Engineer: The target is a plastocyanin/azurin family copper-binding protein from Methylosinus: MALSFGPSVAAEVRIENFAFTPAHLTVKAGDTIVFVNRDQAPHSIIGAMGKEEIFHSPEQMDEDESFRVTLPRPGEVSFRCGLHSHMSGTISVIP

The starting nanobody, numbered sequentially, is: QVQLVESGGGLVQAGGSLRLSCAASGFAIGDYITHWYRQAPGKEREWVAAIPADGDSRHYADSVKGRFTISRDNAKNTVYLQMNSLKPEDTAVYYCNVVLELSDDKGEQYWGQGTQVTVSS

Folding the sequences together gives this model.
Amino acid sequence: MALSFGPSVAAEVRIENFAFTPAHLTVKAGDTIVFVNRDQAPHSIIGAMGKEEIFHSPEQMDEDESFRVTLPRPGEVSFRCGLHSHMSGTISVIP
Amino acid sequence: QVQLVESGGGLVQAGGSLRLSCAASGFAIGDYITHWYRQAPGKEREWVAAIPADGDSRHYADSVKGRFTISRDNAKNTVYLQMNSLKPEDTAVYYCNVVLELSDDKGEQYWGQGTQVTVSS
């Protein structure tokens, strides 16, 4: 049974206990990913391909806030929390 | 041994000020983000403020913006919370928290024992 995250959402990344779950995921070009903060502390999400920043959430995502991103191009995306520098992950975007 | 010790709490009249301290040992506090939380009796713990490891950014819950200021003194290995214009609803036990790196993509939370702030009307 597939989990439903709402229309057009291919994956969810939970932010919980100062970690991304999953920290590493694969999606198809054009897929939408939702990041959801389940910590009481705020987080932010900054994504890049190489050195080019390609998305940036609000600077302070409070508890239960979410951020959606659609990735139109194949490639490797790195992402991190702008507040907690140890928190990072990757998205492999396939055609 | 990682430890956090809060101090500076007490009884204060509404409109007054207090400065809380979070003294760290066993690690350099400036290397990690420090958070303040608070918990009033019978309520959920709530996040108050944060000071990240790098940069000049400071982050606050809406309920304290403009009244509270978080700062850090790396030489004393201490983070501070300056609380001005205190209100009775600020009454709570205040806790500092740090998230230390355990491994790639994971952190471990450390908490102090808390310091009581009581604001009388």

Analyst: All structures and binding outcomes here come from computation, and none has been measured.

Engineer: The first round is V99E+D105S, in the nanobody's CDR3. V99 rests against target F18 and H86, while D105 only grazes that area. What happens?

Analyst: Computed binding goes down sharply, and the model finds no reliable placement for the nanobody. A charged glutamate may be a poor partner for the nonpolar ring of F18, though D105S could contribute. The starting design remains the incumbent.

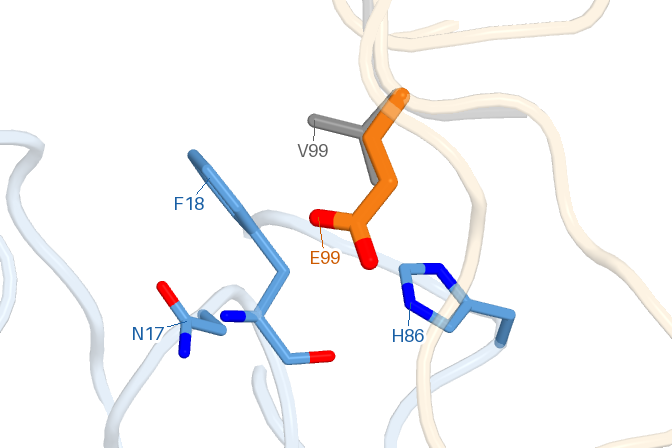
V99E near target N17, F18 and H86, with the old side chain gray, the new one orange and target residues blue. These views use one predicted model apiece and draw its polar contacts as dashes; the discussion ignores those that don't recur across predictions.

Engineer: What about H35Y+E101N+D105A? Binder H35, in CDR1, hydrogen-bonds to target H84. E101, in CDR3, lies against target H86, and D105 makes only glancing contact.

Analyst: This variant is far less likely to bind, by the model, and has no dependable pose. Tyrosine is longer than histidine and may be unable to reproduce the bond to H84.

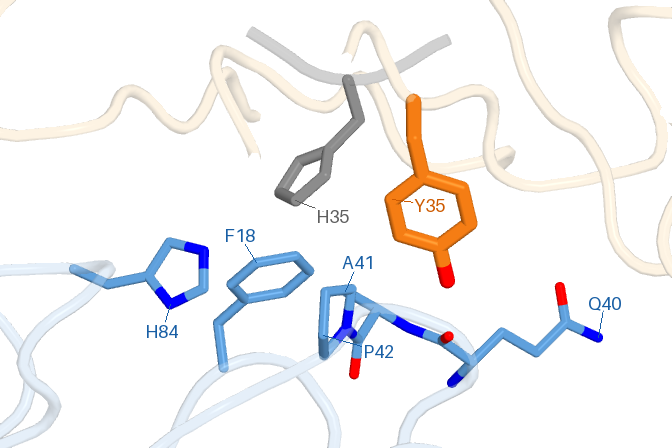
H35Y with target F18, Q40, A41, P42 and H84.

Engineer: And H35W+D105N, changing that same partner of target H84 and the peripheral aspartate?

Analyst: It is strongly disfavored by the calculation, again with no settled binding mode. Tryptophan keeps a ring NH, but its bulk probably disturbs the hydrogen-bond geometry. D105N prevents a clean attribution.

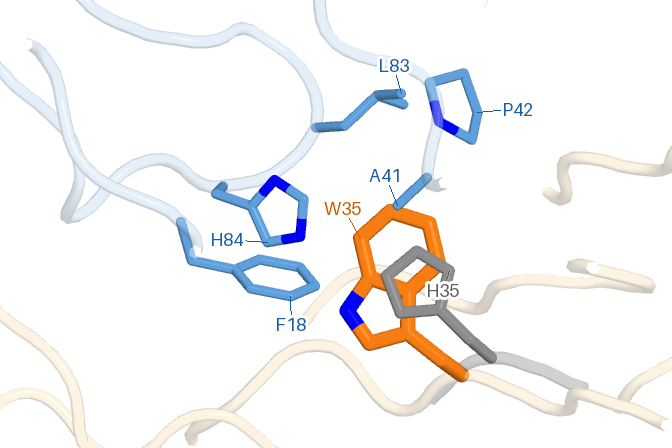
H35W with target F18, A41, P42, L83 and H84.

Engineer: Next is I33L+E101D+G107V. In CDR1, I33 sits against target L83 and H84. In CDR3, E101 contacts target H86 and G107 just brushes it.

Analyst: The combination is predicted to bind much worse, and its placement is uncertain. Leucine moves the branch point away from the backbone and aspartate shortens the reach, so even these conservative mutations could spoil the fit.

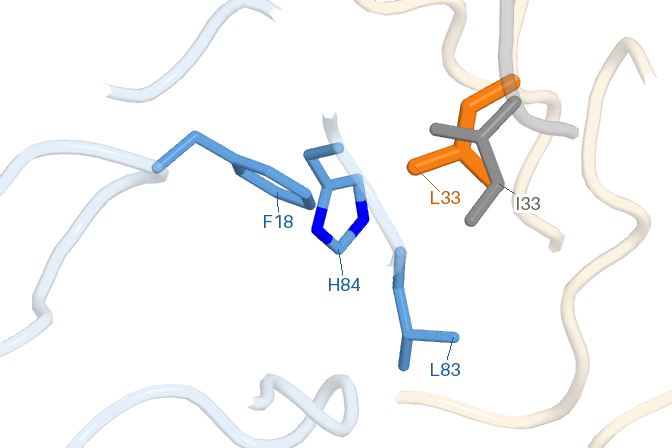
I33L with target F18, L83 and H84.

Engineer: How does N97G+K106R+G107L fare? All are in CDR3: N97 has no lasting target contact, and K106 and G107 skim target H86.

Analyst: Computed binding falls steeply, leaving no trustworthy complex. The old contacts are too faint to explain that. Removing one glycine and introducing another might reshape the loop.

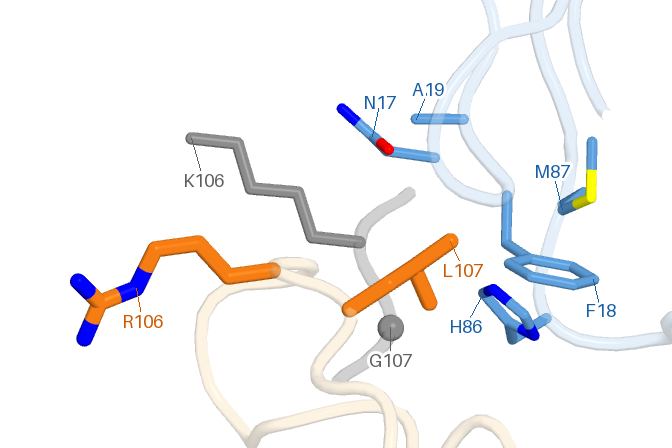
G107L and K106R with target N17, F18, A19, H86 and M87.

Engineer: Consider I33T+P52L+G107I. I33 leans on target L83 and H84, P52 in CDR2 hardly reaches L83, and G107 hardly reaches target H86.

Analyst: These are predicted to boost binding, and the variant becomes the incumbent. T33 hydrogen-bonds to the backbone of L83 while keeping contact with H84. L52 now presses against L83, and I107 against H86. Threonine branches like isoleucine but adds a hydroxyl, and the larger nonpolar side chains plausibly fill gaps. Their separate shares are unknown.

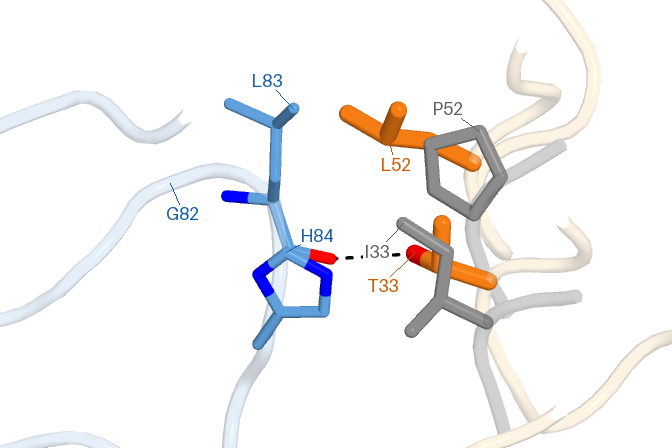
I33T and P52L with target G82, L83 and H84.

Engineer: From that incumbent, what does V99G+I107L do? V99 touches target F18, and I107 touches target H86.

Analyst: It is predicted to diminish binding greatly, with no convincing pose. Glycine leaves no side chain to meet F18 and may loosen CDR3, while leucine may fit H86 differently from isoleucine.

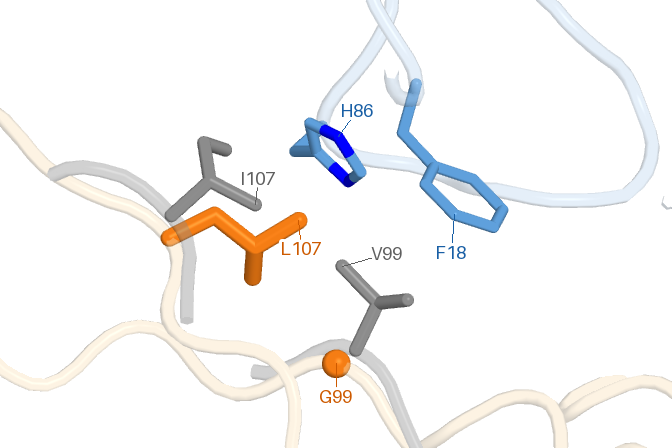
I107L and V99G with target F18 and H86.

Engineer: And V99A+E101L, where the old side chains lie against target F18 and H86, respectively?

Analyst: By the model, binding becomes much less likely, and the arrangement is unresolved. Trimming one side chain while removing a nearby charge may alter how CDR3 settles, but neither mutation can be blamed alone.

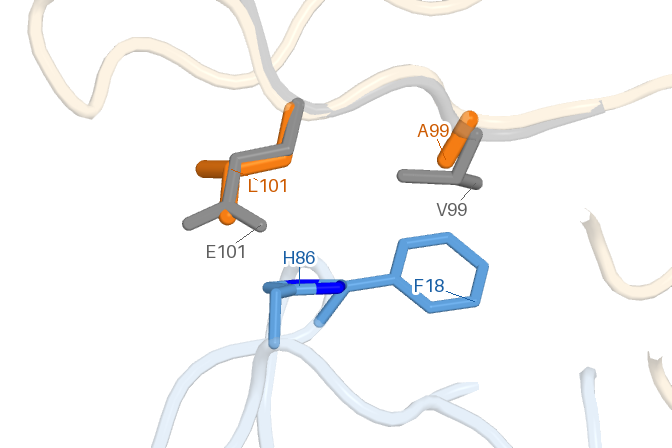
V99A and E101L with target F18 and H86.

Engineer: Take T33S+L52K+Q109L. T33 bonds to the backbone of target L83 and touches H84, L52 covers L83's side chain, and Q109 in CDR3 meets target F18.

Analyst: The calculation heavily disfavors it and cannot place it with confidence. Lysine brings a charge toward a hydrophobic side chain, and serine lacks threonine's methyl group. Either could weaken the fit around L83, and Q109L may also matter.

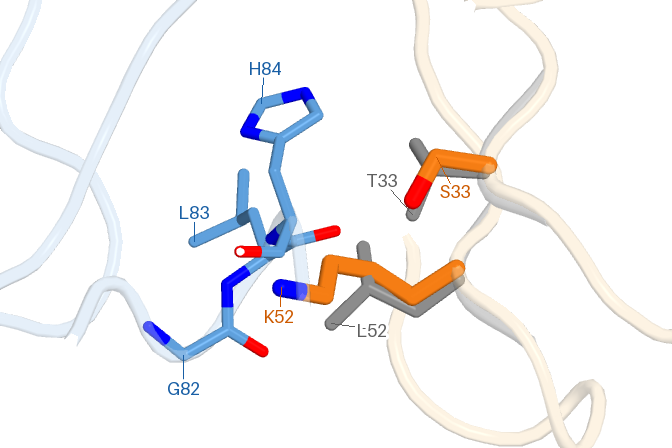
L52K and T33S with target G82, L83 and H84.

Engineer: What of H59Q+E101Y+I107Q? Binder H59, in CDR2, contacts target E59, Q60 and L83, with a hydrogen bond to Q60. E101 and I107 both rest on target H86.

Analyst: A large drop in computed binding follows, without a reliable structure. Glutamine can hydrogen-bond but lacks histidine's flat ring, which may matter here. Both of those contacts with H86 change too.

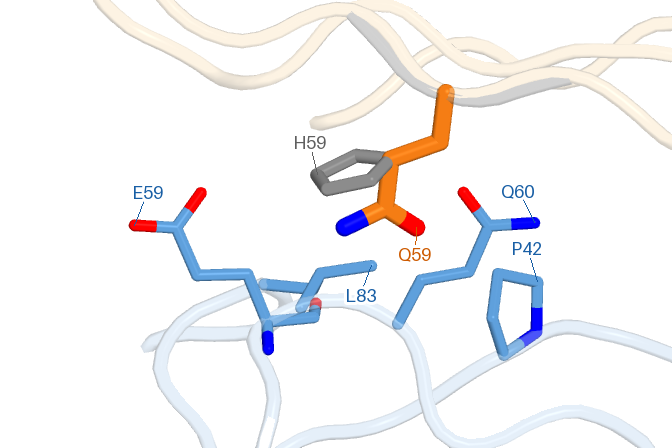
H59Q with target P42, E59, Q60 and L83.

Engineer: Then H59D+V99I+E101N? H59 bonds to target Q60 beside E59 and L83, V99 meets target F18, and E101 meets target H86.

Analyst: This is predicted to bind far worse, with no clear docking position. An aspartate could be repelled by target E59, and the extra bulk at binder position 99 might crowd F18.

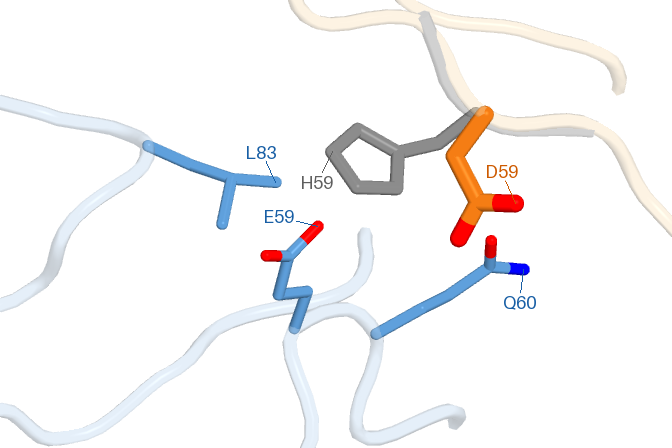
H59D with target E59, Q60 and L83.

Engineer: How about H35Q+E101D+I107E? H35 supplies the hydrogen bond to target H84, while E101 and I107 contact target H86.

Analyst: Computed binding goes far down, and the pose is doubtful. Flexible glutamine may hold the H84 bond poorly, and the mutations swap a nonpolar contact with H86 for another negative charge.

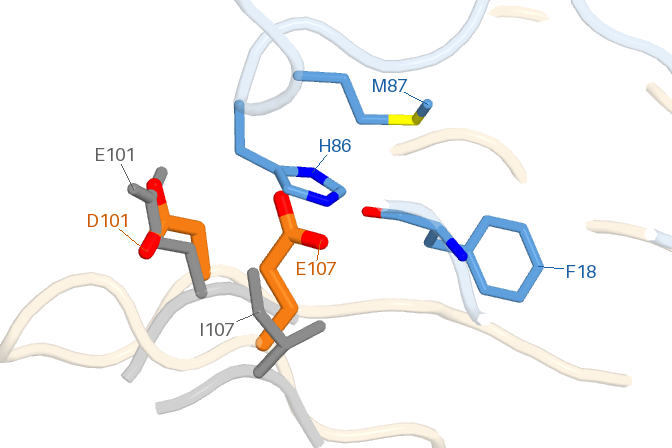
I107E and E101D with target F18, H86 and M87.

Engineer: What does L52I+I107D give? L52 lies against target L83, and I107 against target H86.

Analyst: It is much less likely to bind, by the model, although a pose is still predicted. I52 keeps the L83 contact, while D107 sits against target F18 instead of H86. Trading nonpolar packing for a carboxylate beside an aromatic ring is the likelier cost, though L52I may contribute.

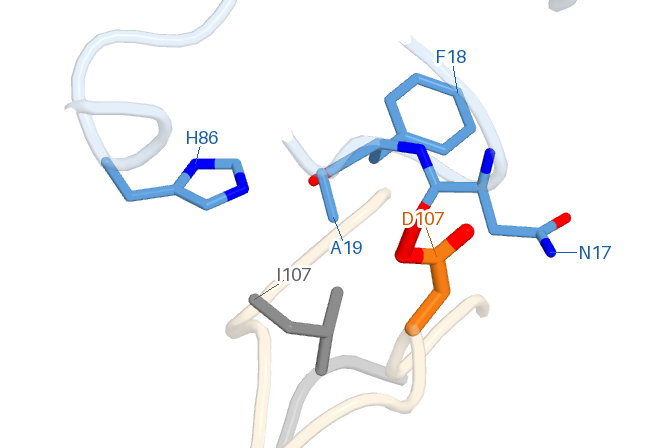
I107D with target N17, F18, A19 and H86.

Engineer: Now G30S+Y32E, in CDR1. Neither old residue has a steady contact with the target.

Analyst: The pair is favored by the calculation and becomes the incumbent. E32 gains a hydrogen bond to target H86, while S30 still makes no lasting contact. A carboxylate is a good acceptor for a histidine NH, which probably explains the gain, though S30 could affect the loop. It comes despite the loss of framework R45's backbone hydrogen bond to target Q40.

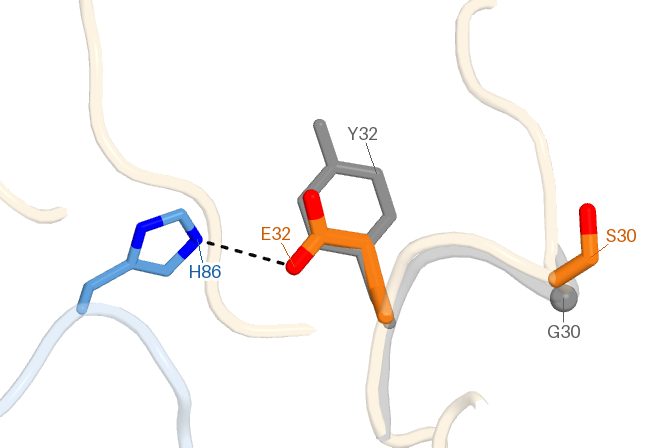
Y32E and G30S with target H86.

Engineer: Building on that, what about E32Q+H35K+V99L? E32 hydrogen-bonds to target H86, H35 does so to target H84, and V99 touches target F18.

Analyst: These mutations are predicted to diminish binding severely, and no credible pose emerges. Both histidine partners change at once: glutamine lacks the charge of E32, and lysine can donate hydrogen bonds but cannot accept them. Leucine may also be too large beside F18.

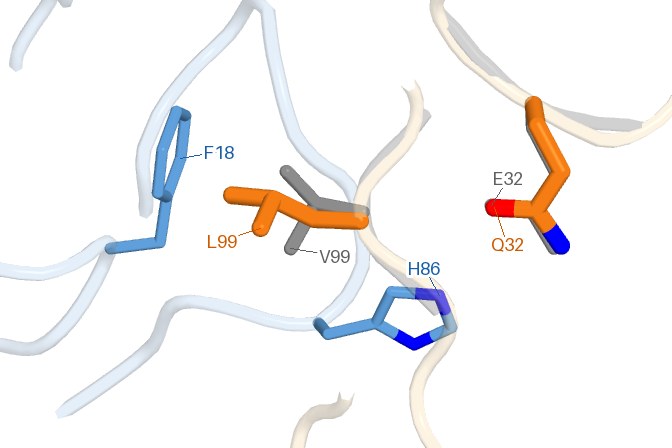
V99L and E32Q with target F18 and H86.

Engineer: And I29V+V99A+S103P? V99 contacts target F18, while I29 in CDR1 and S103 in CDR3 have no consistent target contact.

Analyst: Computed binding is essentially unchanged, so the incumbent stays. A99 still reaches F18, and V29 and P103 remain out of steady contact. Alanine seems sufficient in this setting, so the earlier V99A+E101L result probably depended on its partner mutation or the surrounding sequence.

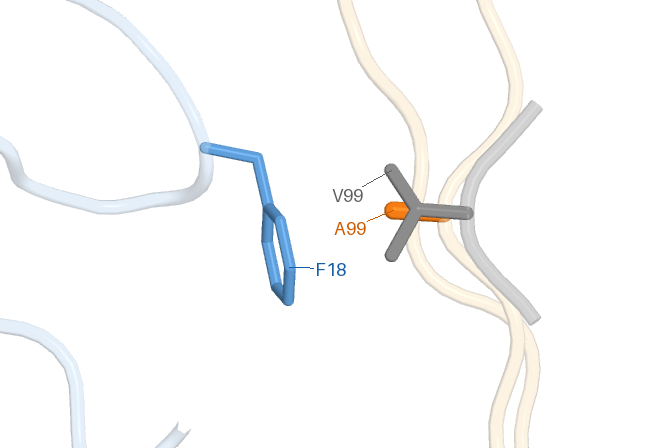
V99A with target F18.

Engineer: What happens with V99D+E101L+I107L? V99 rests on target F18. In this incumbent, E101 both touches and hydrogen-bonds to target H86, while I107 only grazes F18 and H86.

Analyst: The model makes it far less likely to bind and offers no firm placement. As with V99E, a negative charge facing F18 is a plausible cause, though the other mutations cannot be cleared.

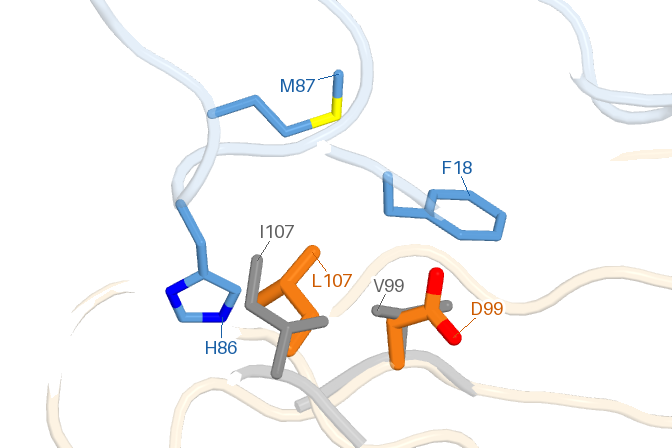
V99D and I107L with target F18, H86 and M87.

Engineer: And V99P+E101L+D105G? V99 meets target F18, E101 touches and bonds to target H86, and D105 has no steady contact.

Analyst: This variant is predicted to bind better and becomes the incumbent. P99 keeps the F18 contact, L101 lies against H86 without a hydrogen bond, and G105 makes no lasting contact. Proline is compact and nonpolar and may steady CDR3, while binder E32 still gives H86 a polar partner. E101L also appeared in strongly disfavored variants, so its effect seems to depend on context.

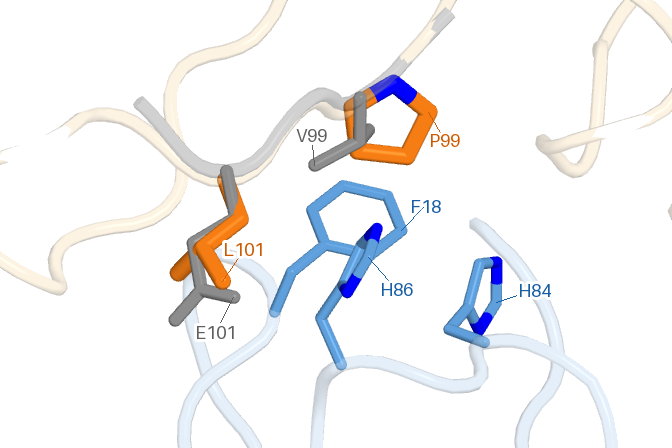
V99P and E101L with target F18, H84 and H86.

Engineer: Which design is best overall?

Analyst: That one, carrying G30S+Y32E+I33T+P52L+V99P+E101L+D105G+G107I. It is predicted to bind far better than the start, with a confidently modelled interface: QVQLVESGGGLVQAGGSLRLSCAASGFAISDETTHWYRQAPGKEREWVAAILADGDSRHYADSVKGRFTISRDNAKNTVYLQMNSLKPEDTAVYYCNVPLLLSDGKIEQYWGQGTQVTVSS

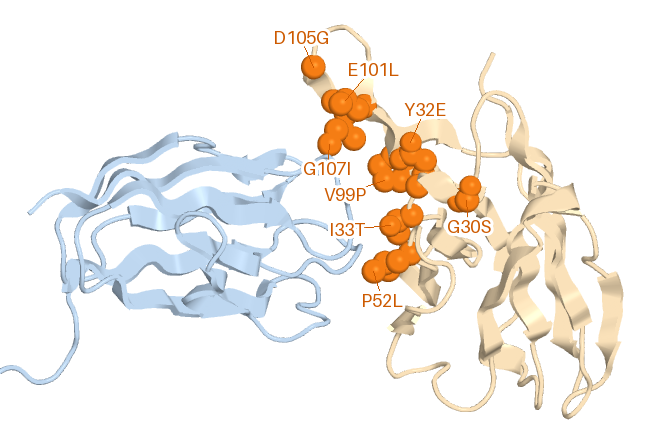
The whole final complex, with the target pale blue, the binder pale orange and side chains that differ from the start as orange spheres.

Engineer: So what does this target want from a binder?

Analyst: The predictions favor close packing around its loop residues F18, L83, H84 and H86, together with well-placed hydrogen bonds. For the target histidines, that means binder H35 bonding to H84 and E32 bonding to H86, with nonpolar L101 and I107 alongside H86. Target L83 suits a nonpolar side chain such as L52, plus T33's hydroxyl for its backbone. Target F18 suits a compact nonpolar residue at binder position 99, proline in the best design, flanked by I107 and Q109.

Binder H59 and the backbone of framework Y60 hydrogen-bond to target Q60. Framework W47 covers target Q40, A41 and P42, and R45's backbone bond to Q40 is present again in the final model. Those framework residues were never varied.

The predictions argue against replacing binder H35 or H59, putting acids at 99 or 107, and placing lysine at 52. Even similar side chains may not be interchangeable, since every variant with leucine at 107 was disfavored. All mutations came in groups, so these preferences are inferences from combinations.